A tryptophan on a strand of the target, a DUF6221 family protein from Streptomyces, lies among valines and aromatic residues at the site where a 74-residue minibinder is modelled. All the structures and effects described here are computed, and none has been checked by experiment.

Target sequence: MSEIADFLRARYKQEAHVARLVAEKTGSATWKPDWRRFSHQHFDARVITESGEPVFDGYGEVSATEFVVGYAPRRVLADLDAKLALVDEIEPPMEADGPASDAELHALESHPAYEYRTTSGPRKQWDDADVPPCDDNGDPEPGWERNTDAGRDGWERWDYTEESYWRRPRPDGPLPEHVPRALRIMAQPFAGHPDHKGEEWAP

Starting binder sequence: REMVDIEVEIEADGELRTVSFSIPESFLSGDDEDDDALVFLPFLQAAVRARGLSISEDDAKEVFAEQRARVRAR

In silico complex, binder last:
């Protein structure tokens, strides 16, 4: 898990908590403006729920009404879901150590917070001989190869352990210079938060 | 639903300006003060900024505390 991605997830989840509280306290996640006209120069507008219950009255300040209606909980929650999905697209959440799929290996090859690791078992020489086992036609049985290295003239067969791939968090933490710029940009609204790393996470 | 009127005096350019708006009482009457603050403060900022004014975070928190105390005393 990248530290900045976890930071953003925590921030968005906290904002989602607030949006849900607002929906609960107003009885609706869907708001709309309730425009009325006092005169040709003034509008009296408030924010109401879908069912007509009042949420906010700016007392004639149309820009306050327009701002507040734009933050209806349904819209805020949809926006946060999109931002969380974008964080997951850039930095997929990862569990503890475990086998990696082939699809994951491409994402891990240069990942700043995780290391790509392969496991191969010990290569073991299966057999060697001056003359290989041969079939009825006189051909060496499958897997036997001639070895003439270092002046040898013999035959050998090697048993190969299948390679496995997995991911794990880097032991020393994320690489400092590889925090994705997109995540650093997304973190700017939270630059005052105590967990924000400041210049390290500047875009 | 029960709405509450919020009236805040803000000093700007040597003048005392009044910002008024209303919100549901439930924004200020919950059991968790920190949650209520998180709900209330954006609406205060919207009302203040719509009038071309500004309020510091510390002053806004003081307004919140005063308004919450007023509502809960009913």
């Amino acid at each position: 898990m990248s530290e900045i991605a976890d930071f953003l997830r925590a921030r968005y989840k906290q904002e989602a908590h607030v949006a849900r509280l607002v929906a609960e306290k107003t009885g609706s996640a869907t708001w709309k403006p309730d425009w009325r006209r006092f005169s040709h120069q003034h509008f009296d507008a408030r924010v109401i729920t879908e069912s007509g219950e009042p949420v906010f009255d700016g007392y004639g300040e149309v820009s306050a009404t327009e701002f507040v209606v734009g933050y209806a909980p349904r819209r805020v929650l949809a926006d946060l879901d999109a931002k969380l999905a974008l964080v997951d697209e850039i930095e997929p959440p990862m569990e503890a150590d475990g086998p990696a799929s082939d699809a994951e290996l491409h994402a891990l090859e240069s990942h700043p917070a995780y290391e790509y690791r392969t496991t191969s078992g010990p290569r073991k020489q299966w057999d060697d001989a001056d003359v290989p086992p041969c079939d009825d036609n006189g051909d060496p049985e499958p897997g036997w190869e001639r070895n003439t290295d270092a002046g040898r003239d013999g035959w050998e067969r090697w048993d190969y352990t299948e390679e496995s791939y997995w991911r794990r968090p880097r032991p020393d933490g994320p690489l400092p210079e590889h925090v994705p710029r997109a995540l650093r940009i997304m973190a700017q609204p939270f630059a005052g938060h105590p967990d924000h790393k400041g210049e390290e996470w500047a875009p | 639903r029960e709405m509450v009127d919020i009236e805040v005096e803000i000093e700007a350019d040597g003048e005392l300006r009044t910002v008024s708006f209303s919100i549901p009482e439930s924004f200020l009457s919950g059991d968790d003060e920190d949650d209520d603050a998180l709900v209330f403060l954006p609406f205060l900022q919207a009302a203040v900024r719509a009038r071309g004014l500004s309020i510091s975070e510390d002053d806004a928190k003081e307004v919140f505390a005063e308004q919450r105390a007023r509502v809960r005393a009913r």

The tryptophan is W31. In the starting model, the binder's first helix reaches it through F43 and also runs along the target's helical residues V18, L21, V22 and K25. The binder's second strand lies beside the target's V55, F56 and D57, with a backbone hydrogen bond between binder S22 and target D57. At the binder's N-terminus, R1 meets the target loop that carries E53 and P54.

## Variant 1: M3E and V39F

Changing M3 to glutamate and V39 to phenylalanine is predicted to destabilize the complex severely. On the binder's first strand, M3 rests against the target's P54; E3 keeps that contact and adds a salt bridge to the target's R46. In the helix, V39 fits against the target's L21, V22 and K25, whereas F39 no longer touches L21. The binder's R1 also loses its contact with P54 and its hydrogen bonds to the target backbone at T26 and P54.

The ring may be too bulky for a place that suits valine, or the new charge may sit poorly beside the proline. The changes come together, so neither can take the blame alone, and the starting binder remains the best design so far.

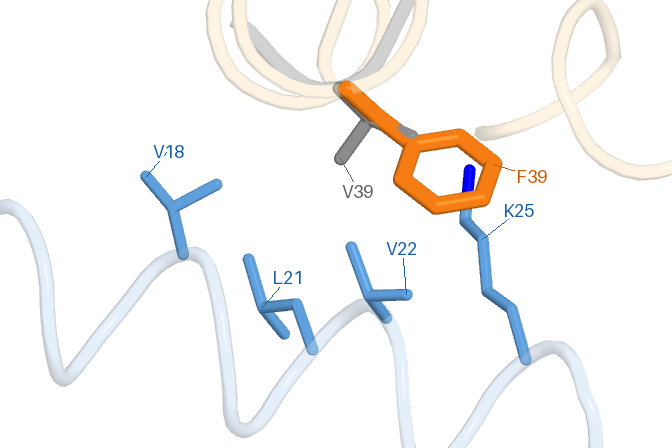
V39F beside target V18, L21, V22 and K25, with the old side chain in gray, the new one in orange and the target's residues in blue. These views use one predicted model apiece and draw its polar contacts as dashes; the text follows the consensus of the predictions, so the two can differ.

## Variant 2: R1M and D5E

With R1M and D5E together, the binder is about as likely to bind as before, by the model. R1 forms a salt bridge with the target's E53 and hydrogen bonds to the backbone of T26 and P54. Methionine gives these up, lying against T26 and E53 and hydrogen bonding to E53 through its own backbone. On the first strand, D5 hydrogen bonds to the target's Y59, while the longer E5 simply leans on it. The bond between binder D35 and target H17 goes too. These polar contacts seem replaceable, perhaps because water competes for them. Neither change is kept.

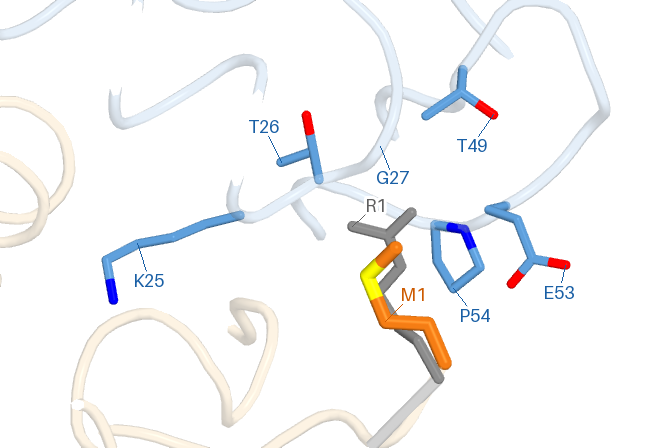
R1M near target K25, T26, E53 and P54.

## Variant 3: D36K

D36K makes the binder less likely to bind, according to the model. D36, in the first helix, forms a salt bridge with the target's K25, and a lysine here puts one positive charge next to another. The binder's S26 loses its hydrogen bonds to K25, and D35 loses its bond to target H17. New contacts from binder F43 to target V22 and from binder A47 to target F56 do not make up for this. Turning an attraction into a repulsion is the likely cause, and the aspartate stays.

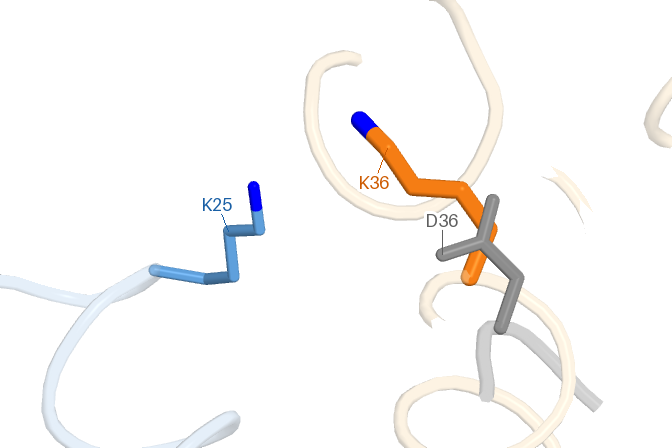
D36K next to target K25.

## Variant 4: P42F

Replacing P42 with phenylalanine is predicted to stabilize the complex. The proline, in the binder's first helix, has no lasting contact with the target. F42 reaches into a hydrophobic pocket lined by the target's V18, V22, W31 and Y71. Burying a ring among valines and aromatics probably accounts for the gain, and removing a proline may also help by restoring a backbone NH to the helix.

Elsewhere, the binder's M3, F27 and L38 gain contacts with the target's F56, V55 and L21, respectively. Binder R1 draws back from target T26, and the hydrogen bonds from binder S26 to the backbone of target K25 and from binder D35 to target H17 are lost. This variant becomes the best design so far.

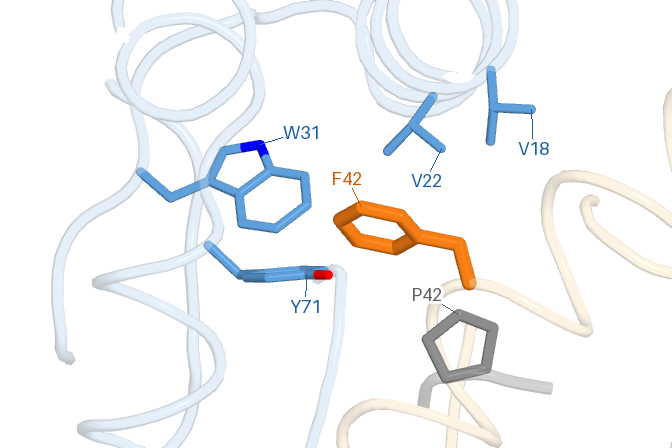
P42F among target V18, V22, W31 and Y71.

## Variant 5: F21Y and D35N

The pair F21Y and D35N leaves the predicted stability essentially unchanged. On the binder's second strand, tyrosine lies against the target's F56 just as phenylalanine does, and its hydroxyl finds no partner on the target. In the helix, asparagine keeps the aspartate's contact with the target's L21. Binder R1 settles closer to target E53. Both changes largely preserve shape, which may be why so little happens, and neither is carried forward.

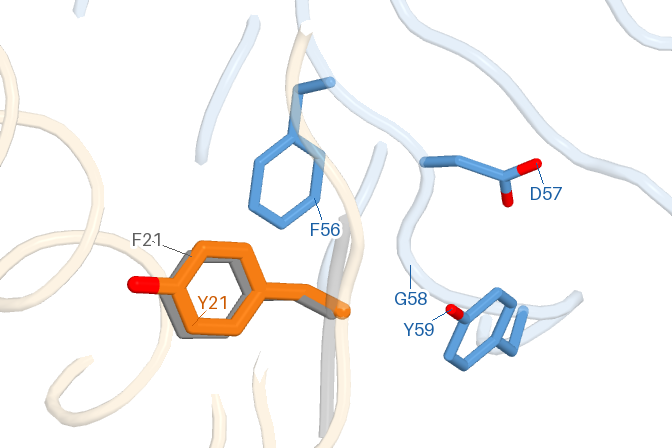
F21Y alongside target F56, D57, G58 and Y59.

## Variant 6: E7D

Shortening E7 to aspartate has no appreciable effect on the modelled complex. This position on the binder's first strand makes no persistent contact with the target in either form, and the charge is the same. E7 is retained.

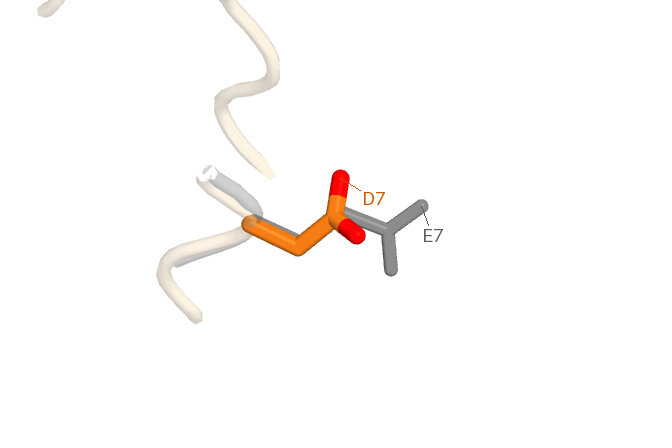
E7D, with no target residue close enough to be drawn.

## Variant 7: A46E

A46E is predicted neither to stabilize nor to destabilize the complex. One helical turn beyond F42, the binder's A46 only grazes the target's F67 and V68. Glutamate is long enough to lie against target Y71, and binder R51 gains a contact with target E61. The benefit of the extra reach may be cancelled by the cost of bringing a carboxylate to a largely nonpolar surface. The change is set aside.

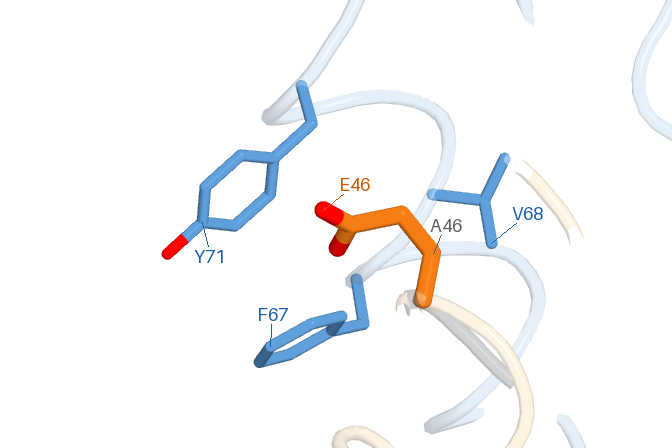
A46E facing target F67, V68 and Y71.

## Variant 8: F42R

The model finds the binder less likely to bind with F42R. Arginine still touches the target's V18 and V22, but it loses the phenylalanine's contacts with W31 and Y71, and binder M3 parts from target F56. A flexible, charged side chain appears to be a poor substitute for a ring in this pocket, so F42 stays.

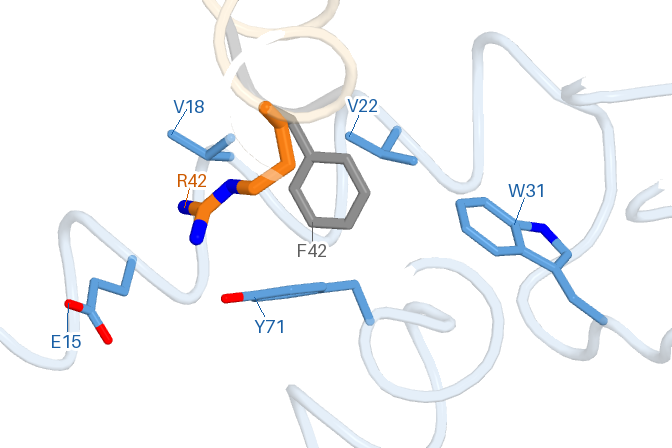
F42R with target E15, V18, V22, W31 and Y71.

## Variant 9: F42L

A leucine at the same position, F42L, is predicted to destabilize the complex. Of the pocket's lining, L42 touches only the target's Y71, leaving V18, V22 and W31 behind. Binder F27 loses target V55, and binder F43 loses target T26. New contacts from the binder's R1, A46 and R51 to the target's E53, Y71 and E61, respectively, do not compensate.

Leucine is hydrophobic, so that property alone is evidently not enough. Neither it nor arginine reaches W31, which suggests that the size and flat shape of the ring matter. The best design so far keeps F42.

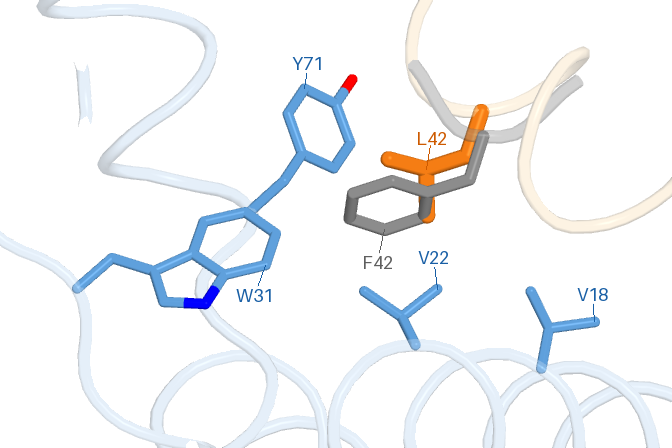
F42L among target V18, V22, W31 and Y71.

## Variant 10: R1S

With R1S, the modelled likelihood of binding is much the same. Serine cannot make the arginine's salt bridge to the target's E53, drops the hydrogen bond to the backbone of P54, and only brushes those residues. A flexible chain end may gain little from being pinned down. The design keeps R1.

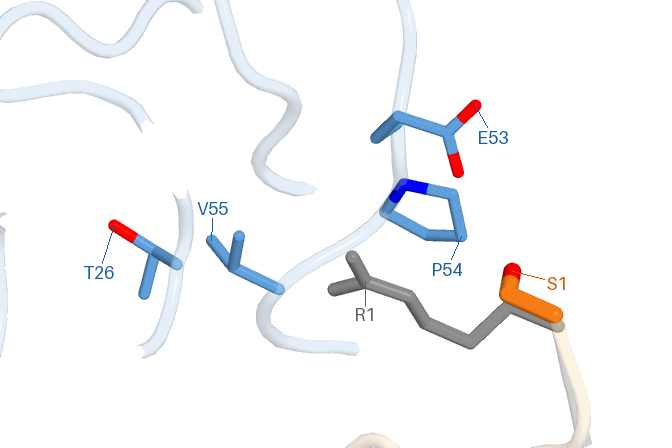
R1S near target T26, E53, P54 and V55.

## Variant 11: R1E

Reversing the terminal residue's charge with R1E makes no real difference to the predicted stability. The arginine's links to the target's E53 and P54 disappear, and the glutamate has no settled contact at all. Compare D36K, where a reversal is costly: a side chain on a helix is probably held near the like charge, whereas one at the terminus can move away. R1E is not adopted.

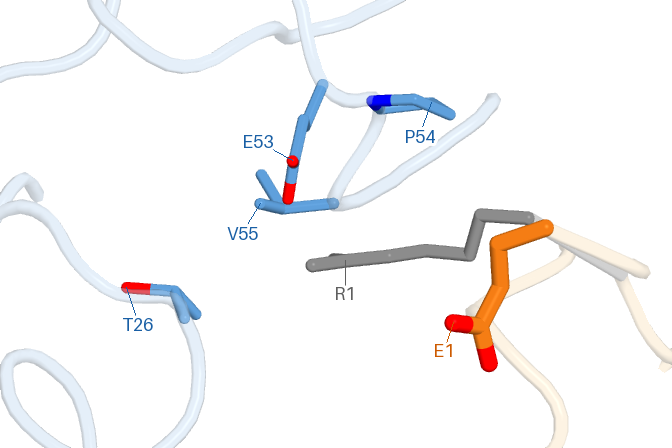
R1E near target T26, E53, P54 and V55.

## Variant 12: A46L and A47G

Together, A46L and A47G make the binder more likely to bind, by the model. Where the binder's A46 scarcely reaches the target's F67 and V68, leucine sits firmly against both and against Y71. Next to it in the helix, A47 touches the target's F56, a contact that glycine all but gives up. Binder F42 loses target Y71, binder F27 loses target V55, and binder R1 gains contact with target E53.

Leucine's coverage of the nonpolar patch is a plausible source of the gain, and would fit the neutral result with glutamate. Glycine usually weakens a helix, though it might let this one settle closer. No variant separates the two, so the credit belongs to the pair, and both pass into the best design so far.

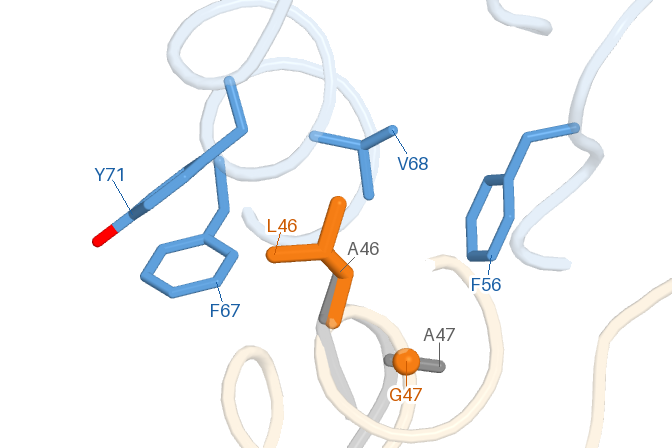
A46L and A47G opposite target F56, F67, V68 and Y71.

## Variant 13: R1V

The predicted stability holds steady with R1V. Valine keeps a nonpolar contact with the target's P54 but forfeits the salt bridge to E53 and the hydrogen bonds to the backbone of T26 and P54. Binder F42 regains target Y71. As with serine and glutamate, the terminal side chain seems to matter little, and R1 remains.

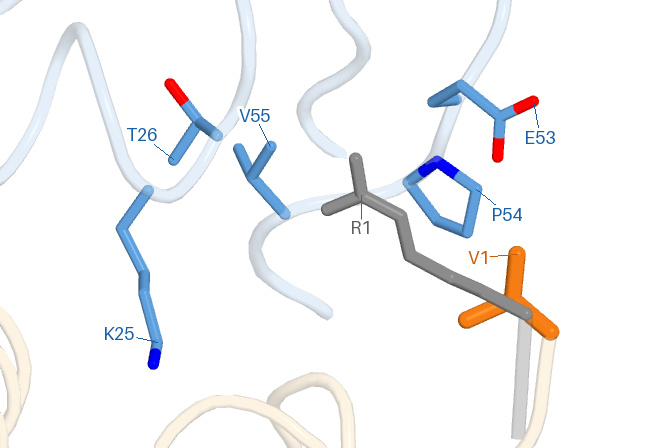
R1V beside target K25, T26, E53, P54 and V55.

## Variant 14: P24W

P24W leaves the binder neither more nor less likely to bind, by the model. P24, on the binder's second strand, touches the target's V55. Tryptophan spreads across V55, T26, E53 and P54 and hydrogen bonds to the backbone of P54. Meanwhile the binder's R1 and M3 both lose their hold against P54, and binder S26 loses its backbone hydrogen bond to target K25. The large ring may just be taking over surface that its neighbours already cover. The proline is kept.

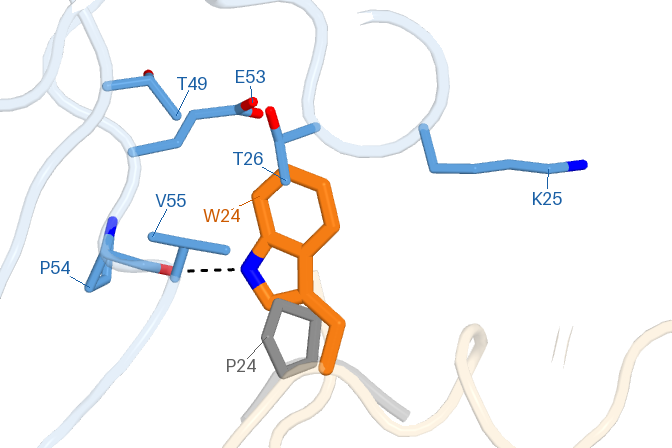
P24W against target T26, E53, P54 and V55.

## Variant 15: I23L

Exchanging I23 for leucine has no clear effect on the predicted stability. The isoleucine, also on the second strand, only skims the target's V55 and F56. Leucine makes fuller contact with F56, while binder R1 eases away from target E53. Rearranging a side chain of the same size probably buries little extra surface, and the change is not taken up.

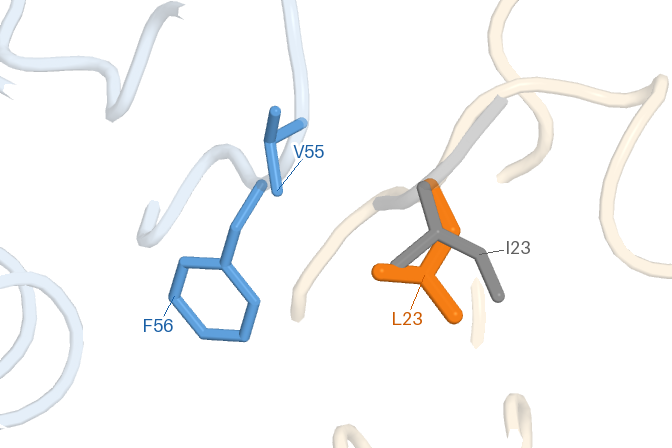
I23L beside target V55 and F56.

## The final design

The best design overall is variant 12, which carries P42F, A46L and A47G. The model gives it a confident interface and finds it far more likely to bind than the starting binder.

Final binder sequence: REMVDIEVEIEADGELRTVSFSIPESFLSGDDEDDDALVFLFFLQLGVRARGLSISEDDAKEVFAEQRARVRAR

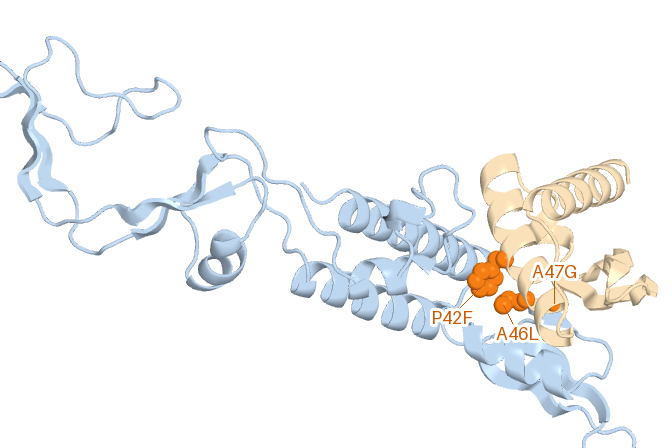
The whole final complex, with the target in pale blue, the binder in pale orange and the side chains that differ from the start as orange spheres.

## What this target wants

The predictions favor a binder helix whose hydrophobic face fills the surface around the target's W31. At binder position 42 they favor phenylalanine, reaching V18, V22 and W31, over proline, leucine or arginine. At position 46 they favor leucine against the target's F67, V68 and Y71, although it is only seen in company with G47. The binder's L38, V39 and F43 complete this face. Alongside it, binder F21 meets target F56 and binder S22 pairs with the backbone of target D57, an arrangement the final design preserves.

The charge to keep is the binder's D36, opposite the target's K25, where lysine should be avoided. So should the combination of glutamate at binder position 3 and phenylalanine at 39. Position 1 accepts very different side chains, and the changes tried at binder positions 5, 7, 21, 23, 24 and 35 make little predicted difference. By the model, this target responds more to well-fitted nonpolar side chains along the helix than to added contacts around the rim.